The site to be recognized on this bacterial anti-sigma factor antagonist is chemically mixed. Its helices and loops set aliphatic side chains among serines and threonines, with an aspartate and a lysine nearby. A binder must cover the nonpolar surface while compensating any polar groups that it takes out of water.

Target sequence: MIRIEHRTLGDVHILDIEGRITIGEGTLHFREAVHRVIQQGGRNVLLNLAGVTHMDSSGIGELVSAYTAVGNRGGRLKLLHVPPRVREVLTITKLATVFEAFDDEAAAVESFR

Starting nanobody (VHH): QVQLQESGGGLVQAGGSLRLSCAVSGSNFENIFMDWYRQAPGKQRELVASLLLGGDANYADSVKGRFTITRDNAKNTVYLQMNSLKPEDTAVYYCHAIVRSRVNPKKIYQYWGQGTQVTVSS

Predicted structure:
Amino acid sequence: MIRIEHRTLGDVHILDIEGRITIGEGTLHFREAVHRVIQQGGRNVLLNLAGVTHMDSSGIGELVSAYTAVGNRGGRLKLLHVPPRVREVLTITKLATVFEAFDDEAAAVESFR
Amino acid sequence: QVQLQESGGGLVQAGGSLRLSCAVSGSNFENIFMDWYRQAPGKQRELVASLLLGGDANYADSVKGRFTITRDNAKNTVYLQMNSLKPEDTAVYYCHAIVRSRVNPKKIYQYWGQGTQVTVSS
Repeated sequence: MIRIEHRTLGDVHILDIEGRITIGEGTLHFREAVHRVIQQGGRNVLLNLAGVTHMDSSGIGELVSAYTAVGNRGGRLKLLHVPPRVREVLTITKLATVFEAFDDEAAAVESFR
Repeated sequence: QVQLQESGGGLVQAGGSLRLSCAVSGSNFENIFMDWYRQAPGKQRELVASLLLGGDANYADSVKGRFTITRDNAKNTVYLQMNSLKPEDTAVYYCHAIVRSRVNPKKIYQYWGQGTQVTVSS
């Protein structure tokens, strides 16, 4: 249901997410991936959402939790390639203003400097 | 600032029902998101049900069809109706809320309740 690959580009930790961020296995695996980056000392986290097909209310909650968890460690979490459906939910809930989002990976990576 | 007040837990026989409540109090906030977690003895806390303001409810597979999360916006209260309870549902149930500051809408906060015990006897 969900596949997450972790790569680094300079000091930026990029999570390439494919599939569903939904209650149960999806949100559990997403949370584990973010916490693993934090445990490795990662402070600049970029979530590549291009492959995300579904995100339910629990997925939105986990996204916010990841944001605050990284922030509590003095880091920053940003979004890349937010799908239209996810963007719609973020807009309706007024969470779009919380996250910095990009459509270009190079620009996103540069923004952490 | 913001406080969560849980109620409705207790002892019930298998097959019975309980309704948990979680009231959000405080000023200058907008409640965005509420969910219920539970933690059984010796186990990790797990997400049971979630409700996005103006959105759909979602449930863990273990409770789907038996539990219902609802919201009363006038009372800033969320409810968890638990039907057909099983001994495996025995846990401390926690309310969790995500709120936005009305003064600075870019500020998002998370709060947890103290927990309420649910015990289902066989």

All structures and shifts in binding described here come from computation, not experiment. Numbering is sequential along each chain and follows no antibody scheme. Every edit is in the binder, and each mutant is built on and compared with the working design, the best so far.

## Mutant 1

Asp56→Glu/Arg100→Phe alters a CDR2 aspartate that grazes target Ser57 and a CDR3 arginine that lies against target Lys94 and hydrogen-bonds to its backbone. The pair is expected to hurt greatly. No reliable pose emerges. Phenylalanine cannot donate a hydrogen bond, which may matter, but the two edits cannot be separated here.

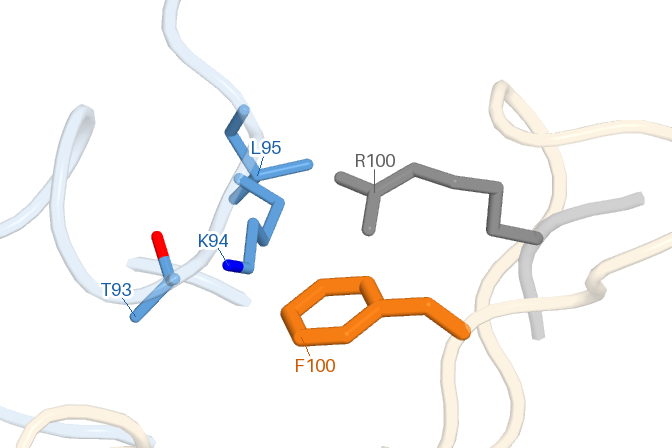
Arg100→Phe beside target Thr93, Lys94 and Leu95, with the old side chain gray, the new one orange and target residues blue. Only one of the repeated predictions is pictured each time, with dashes for its possible hydrogen bonds; the text goes by what most predictions agree on, which may be fewer bonds.

## Mutant 2

In Phe33→Ile/Val103→Arg, the outgoing CDR1 ring rests on target Gly61, while the CDR3 valine has no steady partner. This is expected to help, and it becomes the working design. Ile33 meets target Ile60, Arg103 finds no lasting contact, and binder Ser50 stops resting on target Ser58. The aliphatic pairing plausibly fits better, although the arginine could contribute indirectly.

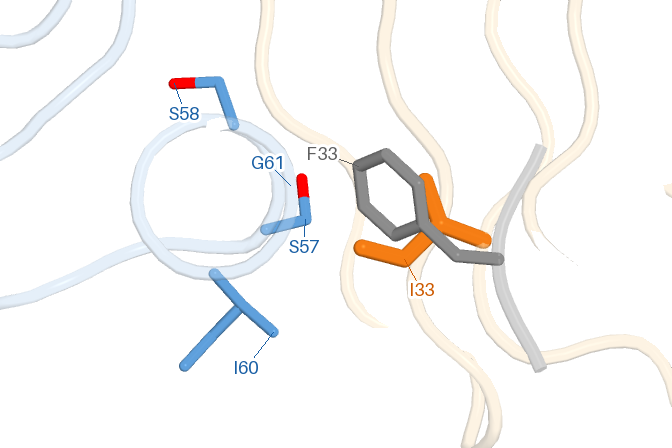
Phe33→Ile near target Ile60 and Gly61.

## Mutant 3

Leu52→Asn/Arg100→Gln replaces a CDR2 leucine touching target Thr93 and the arginine, now bonded to the backbones of target Thr93 and Lys94. The change is expected to hurt. Asn52 touches target Ser57 and Thr93, while Gln100 keeps only the Lys94 backbone bond. Both new side chains offer less hydrocarbon to bury, a possible cause.

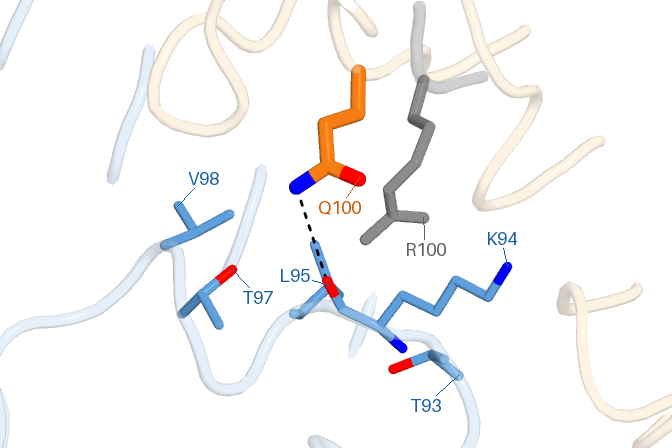
Arg100→Gln beside target Thr93, Lys94 and Leu95.

## Mutant 4

Ser50→Leu/Asn58→Lys/Tyr59→Met lies wholly in CDR2. The serine and asparagine both hydrogen-bond to target Ser57, the asparagine also touches target Asp56, and the tyrosine brushes target Ile23. These edits are expected to hurt severely. The pose shifts, CDR1 loses several contacts, and of the new residues only Leu50 even grazes the target. Longer side chains probably cannot reproduce the close polar fit.

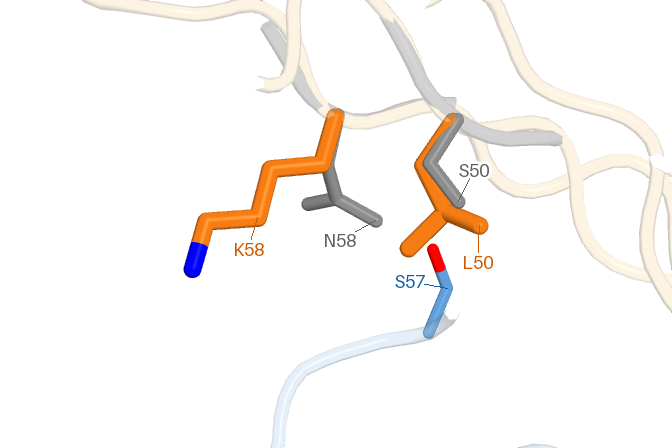
Asn58→Lys/Ser50→Leu at target Ser57, with the old binder laid onto the new pose.

## Mutant 5

Ile33→Val/Asn58→Leu shortens the partner of target Ile60 and removes the amide beside target Asp56 and Ser57. It is expected to hurt badly, and the binder cannot be placed with confidence. Leucine approximates asparagine's size without its hydrogen bonding, a likely cost, though the smaller valine may share the blame.

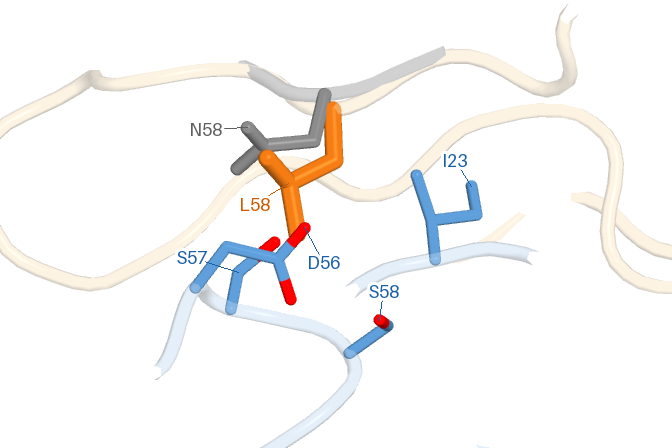
Asn58→Leu near target Asp56 and Ser57, overlaid on the earlier pose.

## Mutant 6

Ser50→Pro/Arg100→Tyr exchanges the hydroxyl bonded to target Ser57 and the guanidinium bonded to the target's Thr93 and Lys94 backbone. Together they are expected to hurt greatly. No dependable complex is modelled, perhaps because two separate polar attachments are disturbed at once.

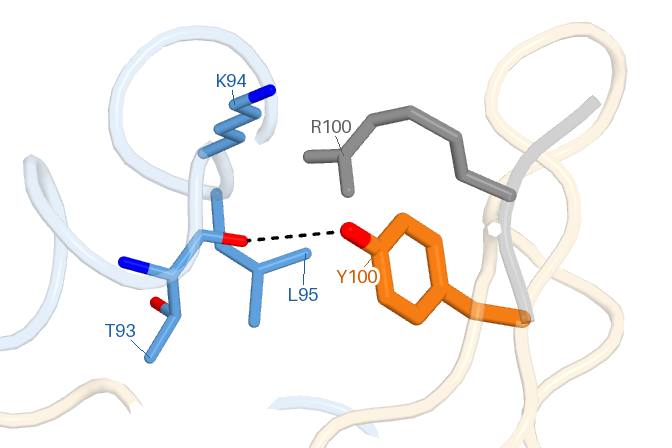
Arg100→Tyr beside target Thr93, Lys94 and Leu95.

## Mutant 7

Glu30→Gln/Leu52→Tyr/Tyr59→Met involves, respectively, a CDR1 salt bridge to target Lys94, a contact with target Thr93 and a faint one with target Ile23. The combination is expected to hurt. Gln30 only skims the lysine, Tyr52 lies against target Ser57 and Thr93, and Met59 stays marginal. The ring may be too bulky, but the contacts do not single out a cause.

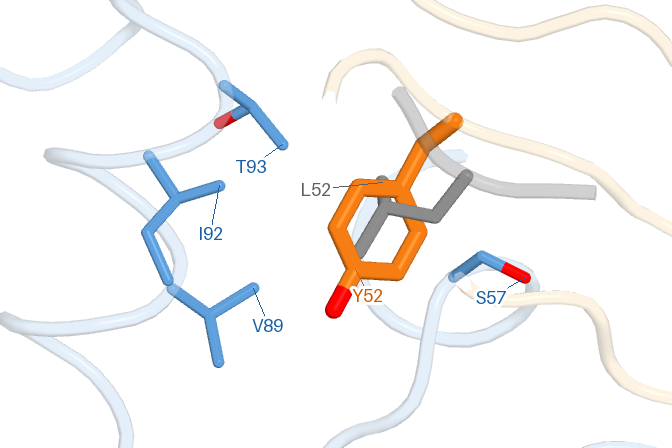
Leu52→Tyr among target Ser57, Val89, Ile92 and Thr93.

## Mutant 8

Leu52→His/Asn58→Leu changes the leucine on target Thr93 and the asparagine at target Asp56 and Ser57. Expected to hurt severely, it yields no trustworthy pose. A polar ring replaces hydrocarbon and hydrocarbon replaces an amide, so both positions may be mismatched.

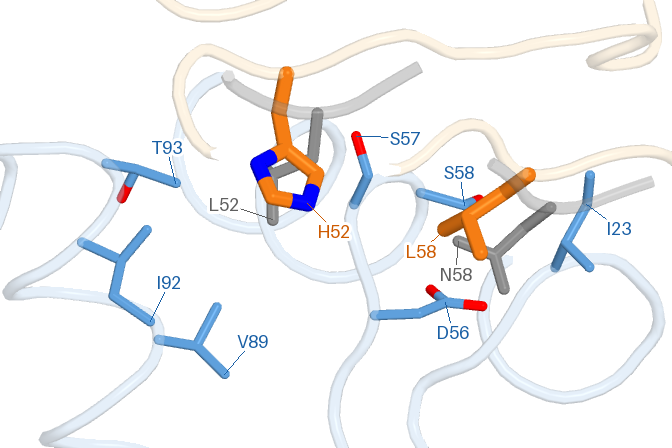
Asn58→Leu/Leu52→His near target Asp56, Ser57 and Thr93.

## Mutant 9

Val99→Gly/Arg100→Pro/Ile108→Val reworks CDR3. The valine has no steady contact, the arginine holds target Thr93 and Lys94, and the isoleucine touches target Val64, Leu95 and Val98. The set is expected to hurt greatly. Pro100 touches target Leu95 but makes no hydrogen bond, and binder Val108 and Ile32 both lose that leucine. Glycine and proline together may also distort the loop.

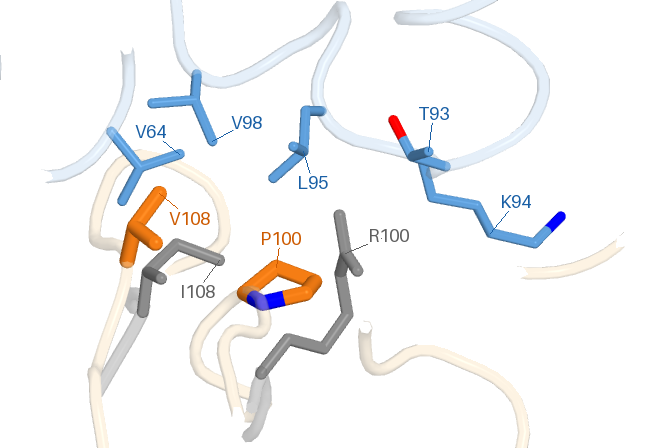
Ile108→Val/Arg100→Pro near target Val64, Lys94, Leu95 and Val98.

## Mutant 10

Ile32→Thr/Ser50→Gly/Asn58→Ala trims a CDR1 residue lying on target Thr93 and Leu95, along with both side chains bonded to target Ser57. This is expected to hurt badly. The binder finds no convincing placement, plausibly because nonpolar cover and hydrogen-bonding groups are removed together.

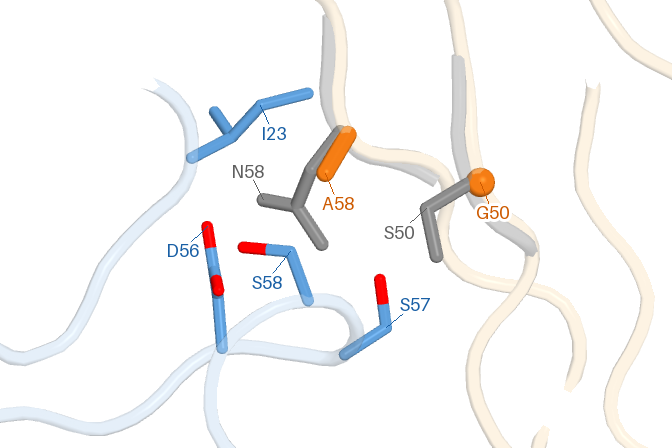
Asn58→Ala/Ser50→Gly near target Asp56 and Ser57, overlaid on the earlier pose.

## Mutant 11

Ser50→Gly/Asn58→Asp replaces the same two partners of target Ser57. The edits are expected to hurt greatly. Gly50 scarcely reaches that serine, while Asp58 bonds to its side chain and backbone but sits close to target Asp56. Repulsion between carboxylates, together with the missing hydroxyl, probably outweighs those bonds.

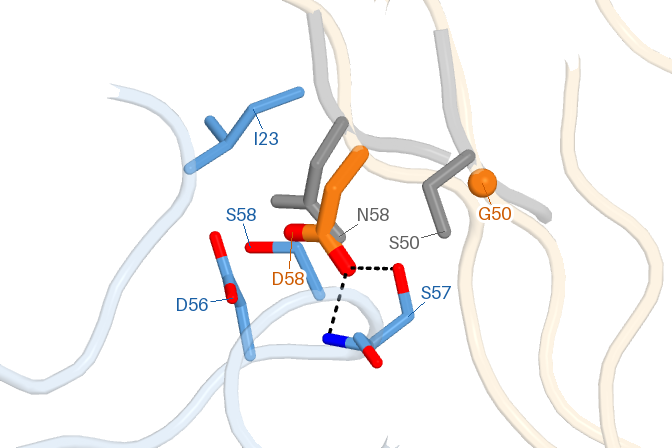
Asn58→Asp/Ser50→Gly beside target Asp56, Ser57 and Ser58.

## Mutant 12

Asp56→Glu/Gln110→Phe changes an aspartate now without steady contact and a CDR3 glutamine hydrogen-bonded to target Ser65. The pair is expected to help, and both edits join the working design. Phe110 spreads over target Val64, Ser65 and Thr68, and binder Glu56 reaches target Asp56. Broad contact with the helix may repay the lost bond, though neither edit is tested alone. Glu56 being tolerated here points to Phe100 as the trouble in mutant 1.

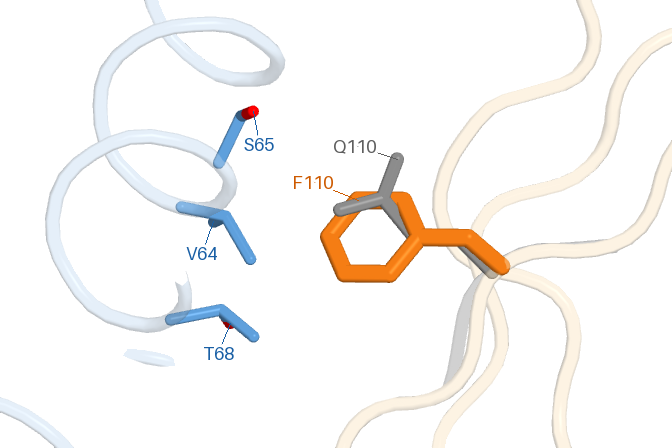
Gln110→Phe against target Val64, Ser65 and Thr68.

## Mutant 13

In Ser50→Glu/Tyr59→Ile, the old serine bonds to target Ser57 through both backbone and side chain, and the tyrosine grazes target Ile23. The substitutions are expected to hurt severely, leaving no reliable pose. Glutamate may be too long for this spot, and it adds charge in the region of target Asp56.

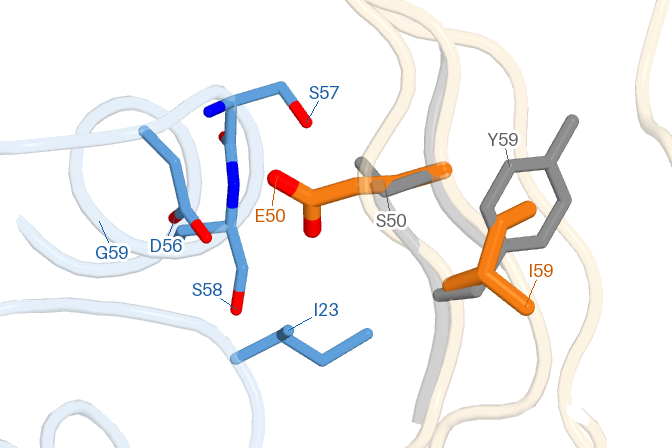
Ser50→Glu/Tyr59→Ile near target Ile23, Asp56 and Ser57, overlaid on the earlier pose.

## Mutant 14

Glu30→Asp/Arg100→Phe alters two partners of target Lys94, one pairing with its charge and the other bonding to its backbone. It is expected to hurt greatly. The placement is uncertain, as in mutant 1, which casts suspicion on the shared phenylalanine.

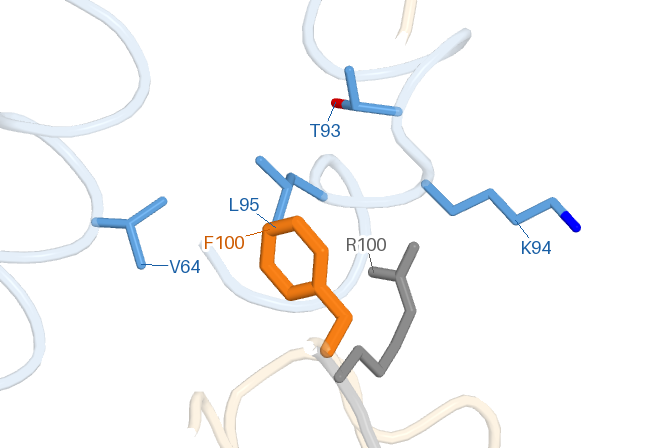
Arg100→Phe near target Thr93 and Lys94, overlaid on the earlier pose.

## Mutant 15

Arg100→Phe/Ile108→Val replaces the arginine at target Thr93 and Lys94 and shortens the isoleucine on target Val64. This pairing is expected to hurt badly, with no credible complex. A rigid ring seems a poor substitute for a flexible cation, although the valine's share is unknown.

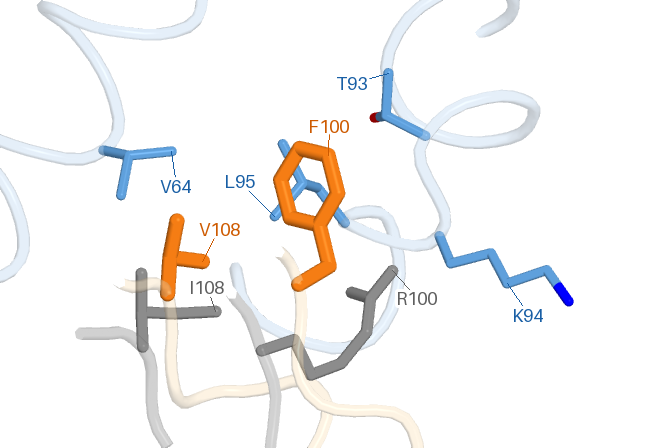
Arg100→Phe/Ile108→Val near target Val64, Thr93 and Lys94.

## Mutant 16

Phe29→Ser/Glu30→Asp/Arg100→Phe changes a CDR1 ring with no steady target contact and the two partners of target Lys94. The three are expected to hurt severely. As in every mutant so far with Phe100, no firm pose results, suggesting a common cause.

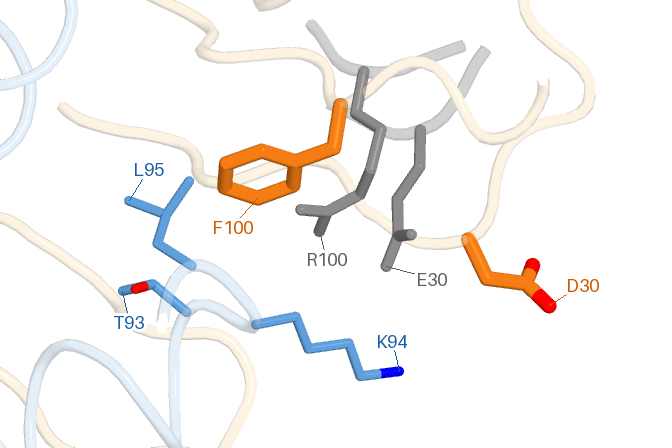
Arg100→Phe/Glu30→Asp beside target Thr93, Lys94 and Leu95.

## Mutant 17

Of the residues replaced in Phe29→Ser/Glu30→Asp/Val99→Gly, only the glutamate steadily engages the target, through its salt bridge to Lys94. The edits are expected to hurt. None of the new residues holds a contact, and binder Arg100 loses its bond to target Thr93. Binder Phe29 and Val99 may support their loops from within, which interface contacts cannot show.

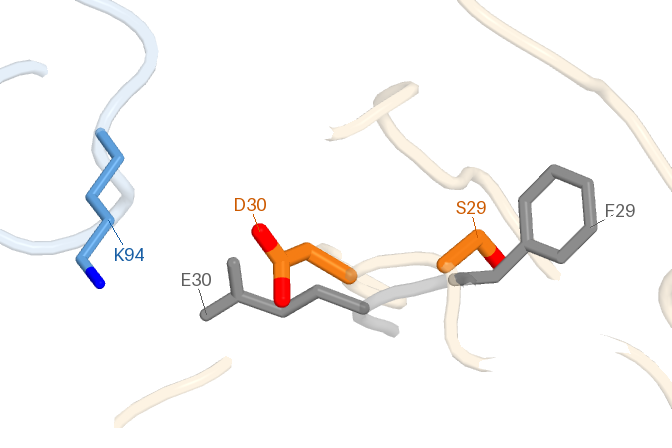
Glu30→Asp/Phe29→Ser with target Lys94.

## Mutant 18

Glu30→Asp/Gly54→Asp/Gly55→Ile shortens the salt-bridge partner of target Lys94 and adds side chains at two CDR2 glycines that lack steady contacts. Expected to help, it becomes the working design. Neither aspartate holds a contact, Ile55 brushes target Ile92, and binder Arg100 loses its backbone bond to target Lys94. Binder Ile32 and Leu53, however, settle onto target Thr93. That packing may outweigh the polar losses, though no single edit can take the credit.

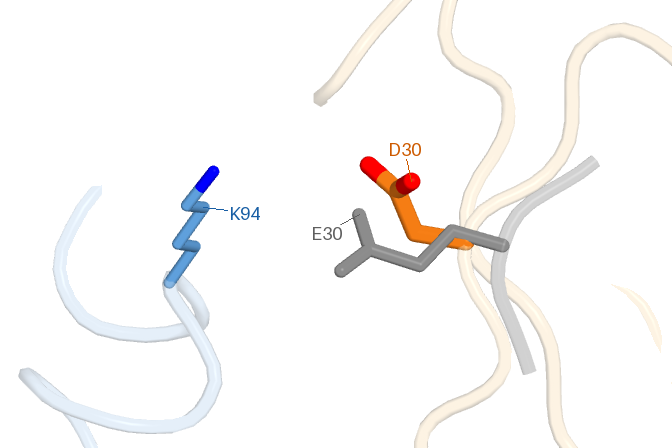
Glu30→Asp with target Lys94.

## Mutant 19

Leu52→Ala/Ile98→Val shrinks the leucine on target Ser57 and Thr93 and a CDR3 isoleucine over target Gly61. This is expected to hurt greatly. Ala52 keeps only the serine contact, Val98 just reaches target Val64, and binder Glu56 and Asn58 lose their bonds to the backbone of target Ser57. The smaller side chains probably leave gaps that new hydrogen bonds from binder Arg100 and Lys106 cannot offset.

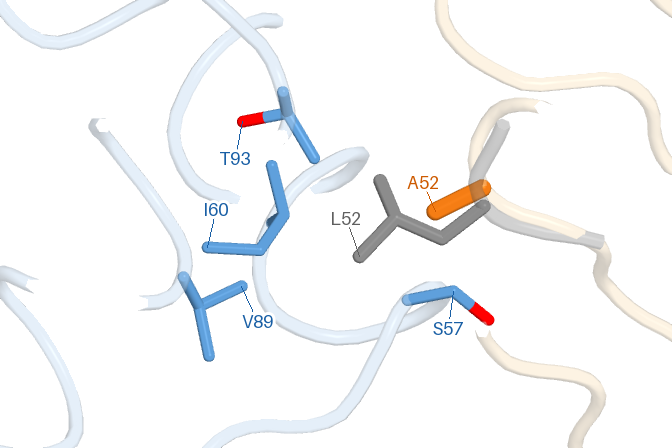
Leu52→Ala among target Ser57, Ile60, Val89 and Thr93.

## What the site asks of a binder

The best design combines mutants 2, 12 and 18, carrying Glu30→Asp/Phe33→Ile/Gly54→Asp/Gly55→Ile/Asp56→Glu/Val103→Arg/Gln110→Phe. It is predicted to bind far better than the starting nanobody, with a confidently modelled interface.

Final sequence: QVQLQESGGGLVQAGGSLRLSCAVSGSNFDNIIMDWYRQAPGKQRELVASLLLDIEANYADSVKGRFTITRDNAKNTVYLQMNSLKPEDTAVYYCHAIVRSRRNPKKIYFYWGQGTQVTVSS

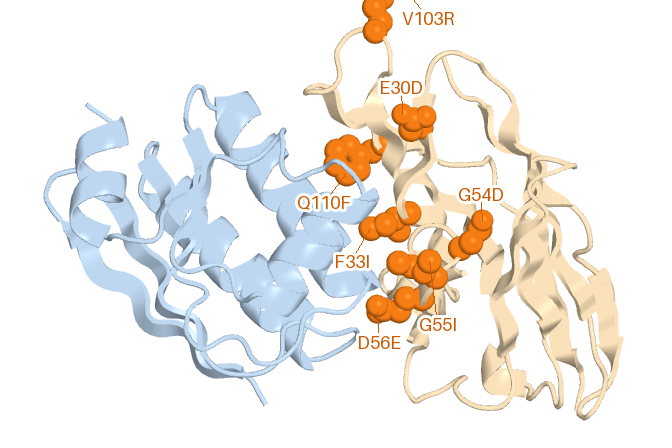
The final complex, with the target pale blue, the binder pale orange and side chains that differ from the start as orange spheres.

The predictions favor small, neutral hydrogen-bonding side chains around target Ser57, supplied by binder Ser50 and Asn58, with binder Glu56 adding a bond to its backbone. Around this polar center they favor nonpolar cover: binder Leu47 on target Ile23, Ile33 on target Ile60, Ile98 on target Gly61, and Ile32, Leu52 and Leu53 on target Thr93. Binder Ile108 and the aromatic Phe110 cover the helix around target Val64.

At binder position 100 they favor arginine, which lies along target Lys94 despite the like charge, whereas the salt bridge from binder position 30 appears dispensable. Because edits always come in groups, the cautions are inferences. The predictions argue against replacing binder Arg100, Ser50 or Asn58, including by an acid at 58 that faces target Asp56, and against making binder Leu52 smaller, polar or aromatic.